The target is a leucine-rich repeat domain-containing protein from Hexamita inflata, or possibly one domain of it. The site lies near the C-terminal end of the sequence, where a short helix, a strand and their neighbouring loops face a 64-residue minibinder.

Target sequence: MNAKTFELLRSQVSNGELKLEENENIQNLLFTDELNVAKISLYGMKNVKFDVCPENVKELIIEECFGICLTGIDQMKLSVLQINNCNINSLEPLRKLTELQQLELQYNKINDISILKNFQSITSLSLAYNRITDISVLENLNMIQSLNLNFNKIQNIKALKNLNSIKKLQLDQRYH

Starting binder: MSRLVRETKHLRVEEIPSDNPDTKIFRVFDKKGKFLVEVSGPAKPRGPEKTHPEQYVDQLEENA

Computed backbone of the complex, before any changes:
Amino acid sequence: MNAKTFELLRSQVSNGELKLEENENIQNLLFTDELNVAKISLYGMKNVKFDVCPENVKELIIEECFGICLTGIDQMKLSVLQINNCNINSLEPLRKLTELQQLELQYNKINDISILKNFQSITSLSLAYNRITDISVLENLNMIQSLNLNFNKIQNIKALKNLNSIKKLQLDQRYH
Amino acid sequence: MSRLVRETKHLRVEEIPSDNPDTKIFRVFDKKGKFLVEVSGPAKPRGPEKTHPEQYVDQLEENA
Repeated sequence: MNAKTFELLRSQVSNGELKLEENENIQNLLFTDELNVAKISLYGMKNVKFDVCPENVKELIIEECFGICLTGIDQMKLSVLQINNCNINSLEPLRKLTELQQLELQYNKINDISILKNFQSITSLSLAYNRITDISVLENLNMIQSLNLNFNKIQNIKALKNLNSIKKLQLDQRYH
Repeated sequence: MSRLVRETKHLRVEEIPSDNPDTKIFRVFDKKGKFLVEVSGPAKPRGPEKTHPEQYVDQLEENA
């Protein structure tokens, strides 16, 4: 990255947040450690990979990044992750992100959410607009306060029976 | 404006207005008036089966 481009991006940081839209020249986020950035929003990015990751970012929002390869993303120490409308179907790359407090995965192609069994710190979870049928993994995620399961294929909600921290619950399924 | 739509042994349930006519929103309270949860889902049951929000309220009552 040349010095002129770097300084332009530095000038765009606001309150520790950098927003990147449709920039084909950015291939990883490691440079953001030099910008004192804690939050990154990616919109429509095509070339970003996670083979190398920044250490300072705690909040990552990824929207409309079709075909994004998430391999390596769990090197980061994220508290907030949103991956919306990115056509993803596997959560395996997220396996080690067990410190997440907020996870949003809306408008994807997800059906298997079994890796979430270890995500014990989640307080806010949105899985809306996916292909989920089995939510049994959620039965022990006792910190959840906000849960959005709208527009999936869920038939059985018994997993929610003992989740006593829920304050907001969205259960509108696509078909009845 | 909310309205009382269900009262059980342990719960009071109020329906609140929704901008979406296909969606119902319930606020669930204990008998002392403490807010417990807001749950939303389809406005209409399909056939004789309870909607998921109604099933969830039943589960809360069973755990009370």

All structures here are computed, and every verdict on binding comes from a prediction, not a measurement.

In the starting model, binder Glu38 and Ser40 pair backbone to backbone with target Lys167, Leu169 and Leu171, while binder Val37 rests on target Ile166 and Lys167. A binder helix sets Tyr56 against target Leu160 and Leu169, and gathers Gln59, Glu62 and Asn63 around target Lys161. Each round mutates the best binder so far, the current lead, and is judged against it.

Round 1, E38Q/S40V, leaves predicted binding about the same. Both positions keep their backbone hydrogen bonds, which need no particular side chain. Val40 adds contact with target Gln170, while binder Val39 loses target Leu169. The starting design remains the current lead.

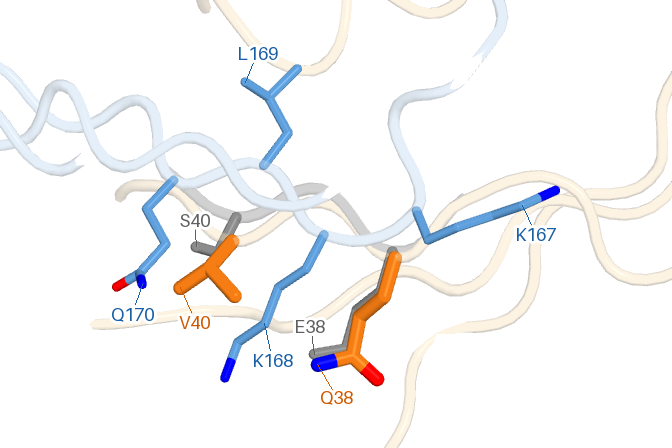
E38Q/S40V beside target Lys167, Lys168, Leu169 and Gln170, with old side chains in gray, new ones in orange and target residues in blue. Dashes in these pictures mark polar contacts in a single prediction; the text goes by what most predictions agree on, which may be fewer bonds.

Round 2, S40I/Y56K, gives a far poorer predicted binder. The complex cannot be modelled reliably, so there are no new contacts to read. Putting a charged lysine where Tyr56 meets two target leucines is plausibly costly, but its effect cannot be separated from that of Ile40.

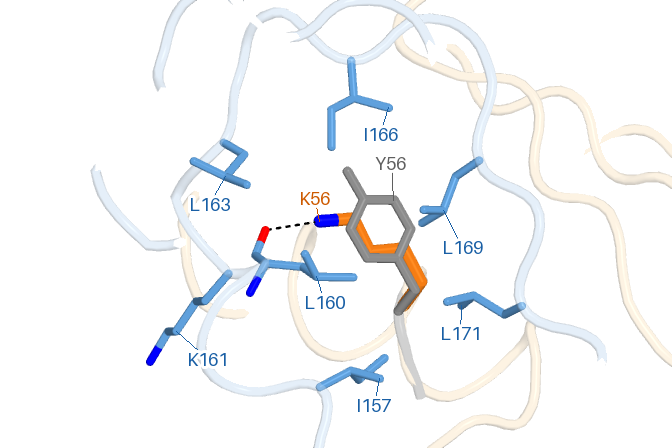
Y56K with target Leu160, Leu163, Ile166 and Leu169 among the surrounding residues.

Round 3 tests S40V alone, and the predicted effect is neutral. Valine keeps serine's backbone bonds to target Leu169 and Leu171 and again reaches Gln170. A branched side chain generally suits a strand, but the extra contact brings no clear gain, so Ser40 stays.

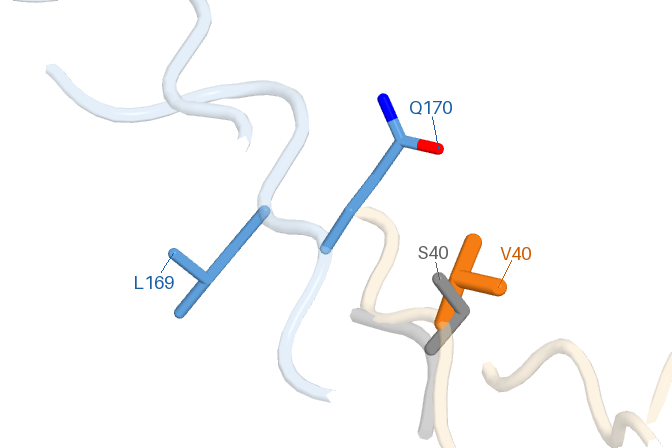
S40V next to target Leu169 and Gln170.

In round 4, E38N is predicted to impair binding. Asn38 makes the same backbone bonds to target Lys167 and Leu169 as glutamate, so the contacts do not explain the drop. Lost charge alone seems unlikely, since glutamine is tolerated in round 1. Asparagine's lower preference for strands is one possibility.

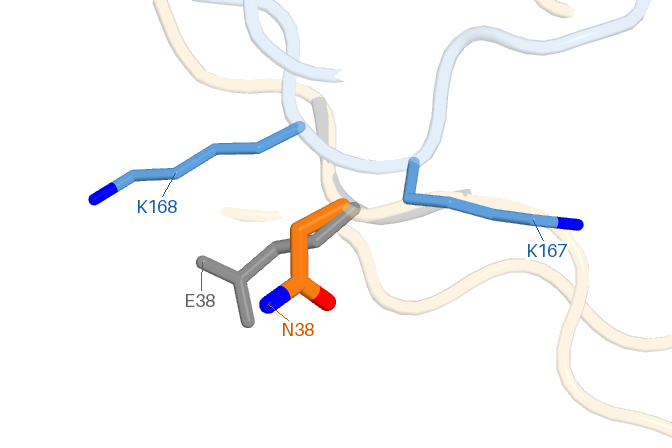
E38N alongside target Lys167 and Lys168.

Round 5 brings T51P/Q59F, and the modelled interaction gets stronger. Thr51 has no stable partner, whereas Pro51 lies against target Ile154, Gln155, Ile157 and Gln173. Gln59 reaches only target Lys161, whereas Phe59 also covers Ile157, Lys158 and Leu160. Binder His52 gives up its contacts with target Gln155 and Ile157, and binder Tyr56 gains a hydrogen bond to the backbone of target Leu163.

Proline may steady the loop, and an aromatic ring suits a patch of aliphatic residues and lysine carbon chains. Either or both could account for the gain, and both enter the current lead.

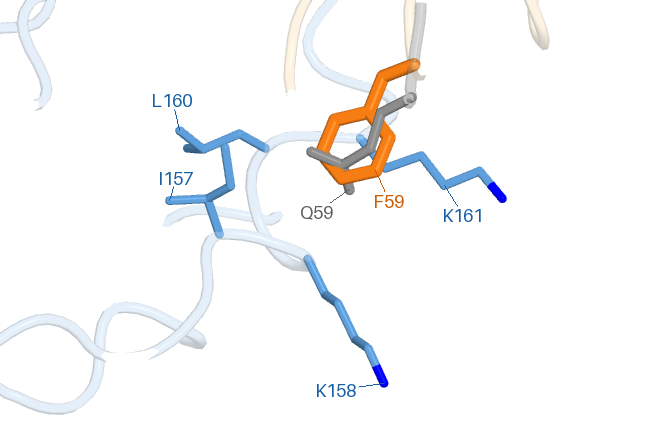
Q59F with target Ile157, Lys158, Leu160 and Lys161.

For round 6, T23Y/Y56M, the predicted effect is strongly negative. Tyr23 replaces threonine's hydrogen bond to target Asp172 with simple packing. Met56 keeps target Leu169 but loses Leu160, Ile166 and the bond to the Leu163 backbone, and binder Pro51 sheds most of its contacts. Methionine has neither tyrosine's broad ring nor its hydroxyl, which may matter, though position 23 could share the blame.

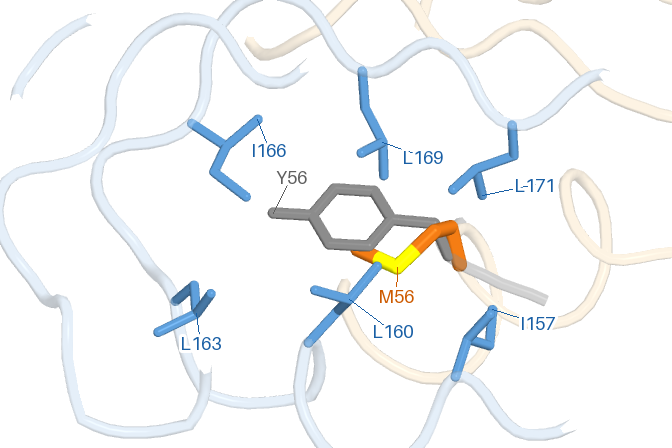
Y56M amid target Leu160, Leu163, Ile166 and Leu169.

Round 7, K50M, makes no real difference to predicted binding. Lys50 only grazes target Gln155 and Tyr175, and Met50 only grazes Tyr175. This loop position seems too peripheral for the swap to count, and lysine is kept.

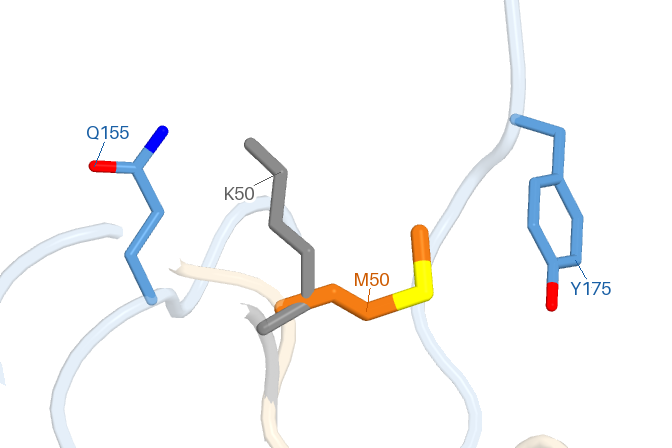
K50M near target Gln155 and Tyr175.

With E38D/F59V in round 8, the modelled interaction gets weaker. Asp38 preserves the strand pairing. Val59 still touches target Ile157 and Lys161 but no longer Lys158 or Leu160. Binder Tyr56 also loses target Leu160 and its bond to Leu163, and binder Glu62 loses its salt bridge to target Lys161. Valine may be too small to seat the helix as phenylalanine does, although aspartate, a poor strand former, could contribute.

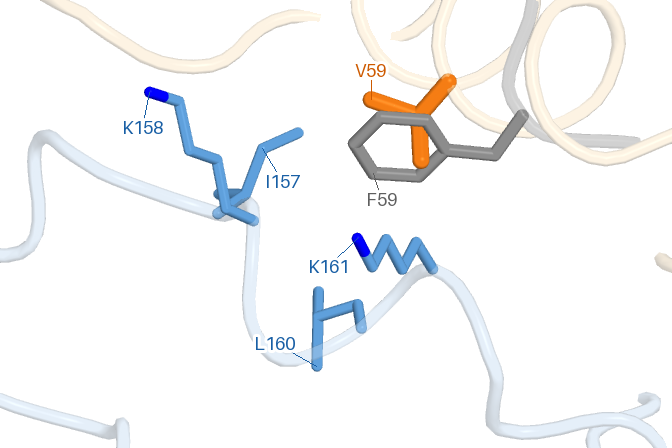
F59V with target Ile157, Lys158, Leu160 and Lys161.

Round 9, E49I, is predicted to diminish binding. Both glutamate and isoleucine merely brush target Gln155, and binder Asp22 even gains a salt bridge to target Arg174. The contacts leave this result unexplained.

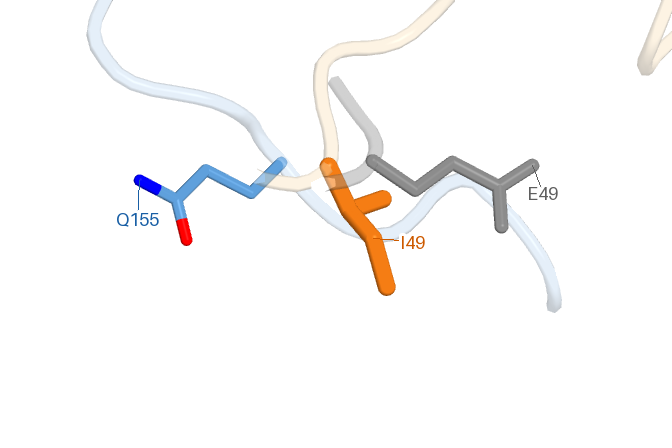
E49I beside target Gln155.

Round 10 combines P42R/P51M and yields a poorer predicted binder. Arg42 retains proline's contact with target Asp172 but brings a positive charge close to target Arg174. Met51 keeps target Gln155, Ile157 and Gln173, exchanging Ile154 for Leu171. Charge repulsion is a reasonable suspect, as is the flexibility that comes with removing two prolines.

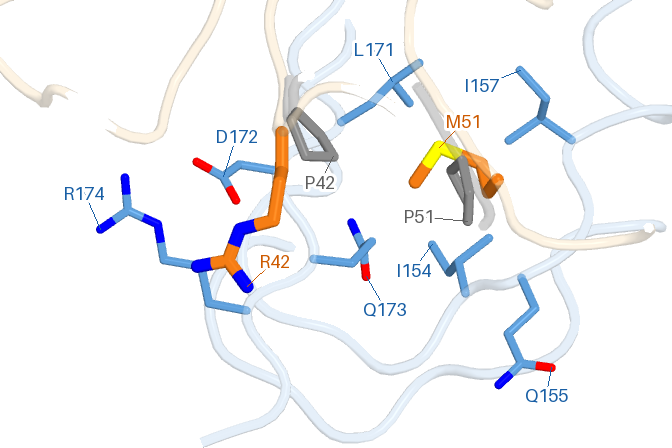
P42R/P51M with target Ile154, Gln155, Ile157 and the stretch from Leu171 to Arg174.

In round 11, V37L/Y56L, the modelled interaction gets much weaker. Leu37 touches target Ile166 and Lys167 just as valine does. Leu56 holds only target Leu169, losing Leu160, Ile166 and the hydrogen bond to Leu163, and binder Phe59 slips off target Leu160 too. The resemblance to round 6 suggests that hydrophobicity alone cannot replace tyrosine, though neither round isolates position 56.

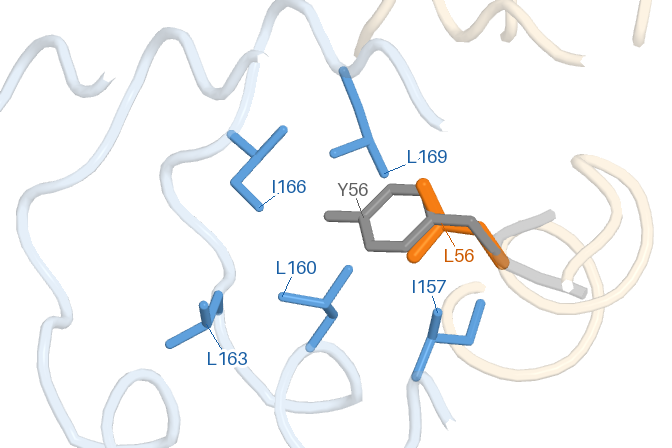
Y56L among target Ile157, Leu160, Leu163, Ile166 and Leu169.

Round 12 reverses two charges with E38R/K50E, and the predicted effect is negative. Arg38 keeps the backbone pairing, while position 50 trades faint contact with target Gln155 and Tyr175 for faint contact with Arg174. These contacts offer no clear cause. Arginine might be unwelcome beside target Lys167 and Lys168, but that is an inference.

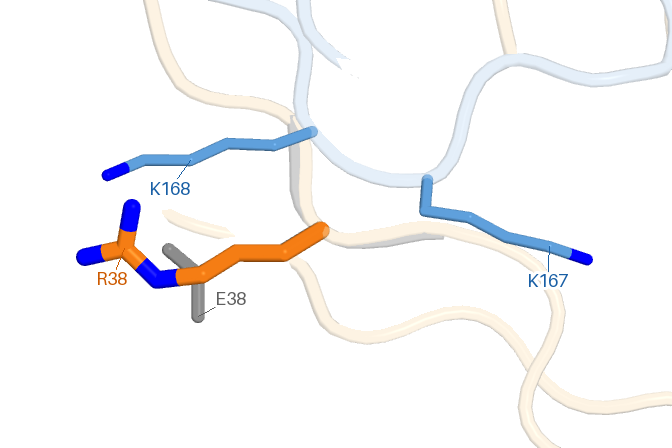
E38R next to target Lys167 and Lys168.

Round 13, Q55N, is predicted to improve binding. The helix side chain shortens by one carbon and largely withdraws from target Ile157. Meanwhile binder Glu49 gains a hydrogen bond to target Asn156, a backbone-to-backbone bond with Ile157 and packing against Lys158, while binder Pro51 loses target Ile154. The smaller residue may leave room for the loop to settle onto the target, so the benefit appears to be indirect. Asn55 joins Pro51 and Phe59 in the current lead.

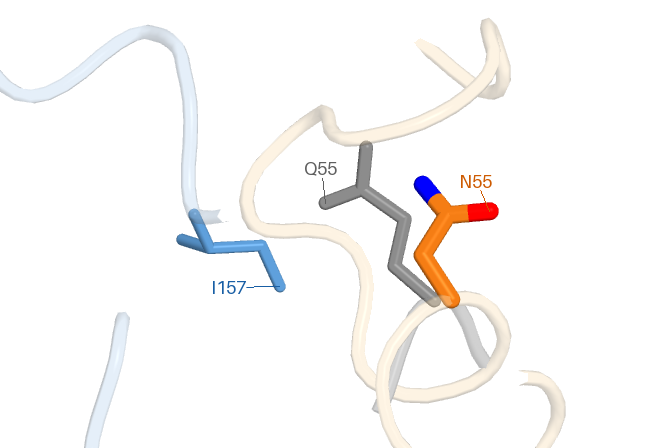
Q55N beside target Ile157.

Round 14, V37A/P51N, is predicted to diminish binding sharply. Ala37 keeps target Lys167 but falls short of Ile166. Asn51 exchanges proline's packing on target Gln155 and Gln173 for a hydrogen bond to the Ile154 backbone. Binder Glu49 loses all its new contacts, and binder Lys50 ends up near the like charge of target Lys158. Both a rearranged loop and thinner hydrophobic packing could be responsible.

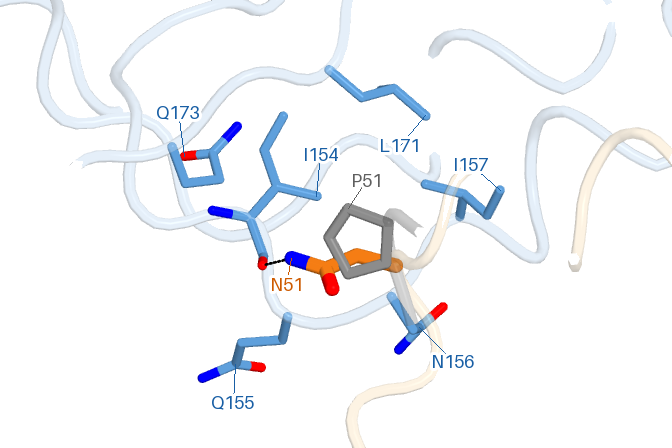
P51N with target Ile154, Gln155, Asn156, Ile157, Leu171 and Gln173.

Round 15 tries E49Y, and the modelled interaction holds about level. Tyr49 loses the hydrogen bond to target Asn156 but keeps the backbone bond with Ile157 and the packing on Lys158. That suggests the Asn156 bond is dispensable, or that the ring makes up for it. The current lead keeps glutamate.

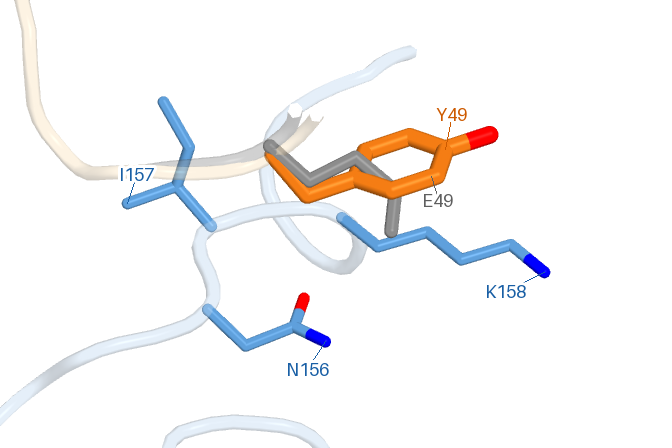
E49Y alongside target Asn156, Ile157 and Lys158.

Round 16, N20D/E49Y, is neither a better nor a poorer predicted binder. Tyr49 behaves as in round 15. Asn20 has no lasting target contact, whereas Asp20 forms a salt bridge with target Arg174 while sitting near the negative Asp172. Attraction and repulsion may cancel, and neither mutation is kept.

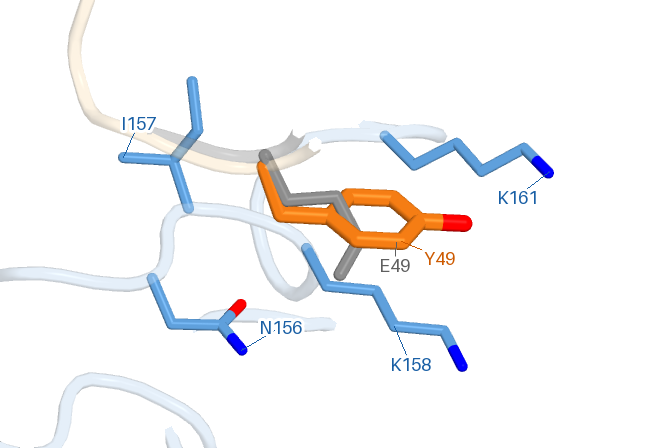
E49Y with target Asn156, Ile157, Lys158 and Lys161.

In round 17, N20D by itself leaves predicted binding essentially unchanged. Asp20 again lies near target Asp172, this time without the salt bridge. The outcome is similar with or without that bridge, so these charges probably carry little weight. Asn20 stays.

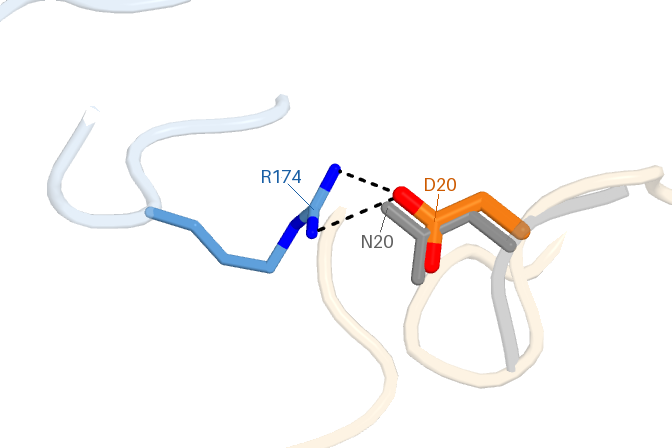
N20D shown with target Arg174.

Round 18, F35D/K50L, has a negative predicted effect. Position 35 only skims target Lys167 before and after, and Leu50 makes firmer contact with target Gln155 than lysine does. The interface does not account for the loss. Phe35 might support the binder's own fold, but neither mutation is tested alone.

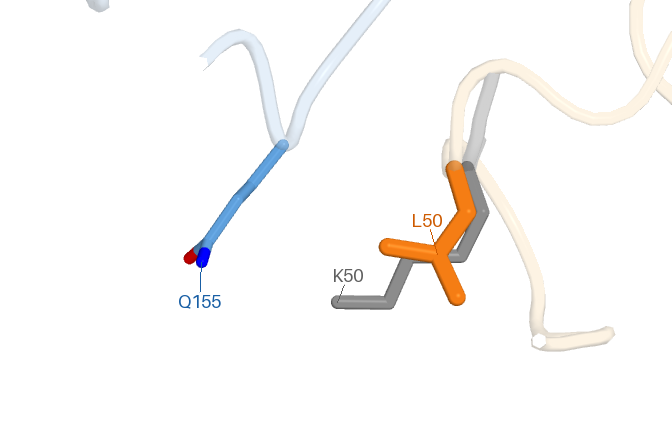
K50L next to target Gln155.

The best design overall is the one from round 13, carrying T51P/Q55N/Q59F. It is a far better predicted binder than the start, and its interface is modelled with confidence.

Final binder: MSRLVRETKHLRVEEIPSDNPDTKIFRVFDKKGKFLVEVSGPAKPRGPEKPHPENYVDFLEENA

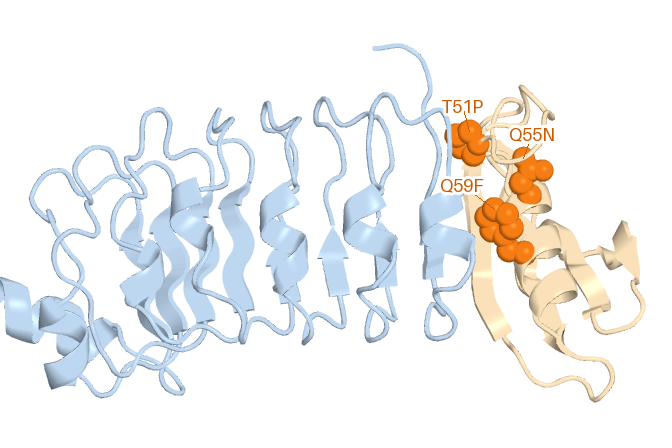
The whole final complex, with the target in pale blue, the binder in pale orange and the side chains changed by T51P/Q55N/Q59F as orange spheres.

For this target, the predictions favor a binder strand that pairs through positions 38 and 40 with target Lys167, Leu169 and Leu171, with binder Val37 covering target Ile166. Position 40 accepts serine or valine. Position 38 accepts glutamate or glutamine, while asparagine does worse, as do the pairs containing aspartate or arginine.

On the binder helix, they favor aromatics. Tyr56 spans target Leu160 and Leu169 and bonds to the Leu163 backbone, and Phe59 covers target Ile157, Lys158, Leu160 and Lys161, with binder Glu62 pairing with that last lysine. They also prefer the shorter asparagine to glutamine at 55, and proline at 51, in an arrangement that lets the backbone of binder residue 49 bond to target Ile157. Once that bond is present, glutamate or tyrosine serves at 49; isoleucine does worse in an earlier lead.

The predictions argue most against replacing Tyr56, since every variant that does so falls steeply. They also discourage shrinking Val37 or Phe59, removing Pro51 and placing a positive charge near target Arg174. All of these last warnings come from paired mutations, so the share of each single change remains uncertain.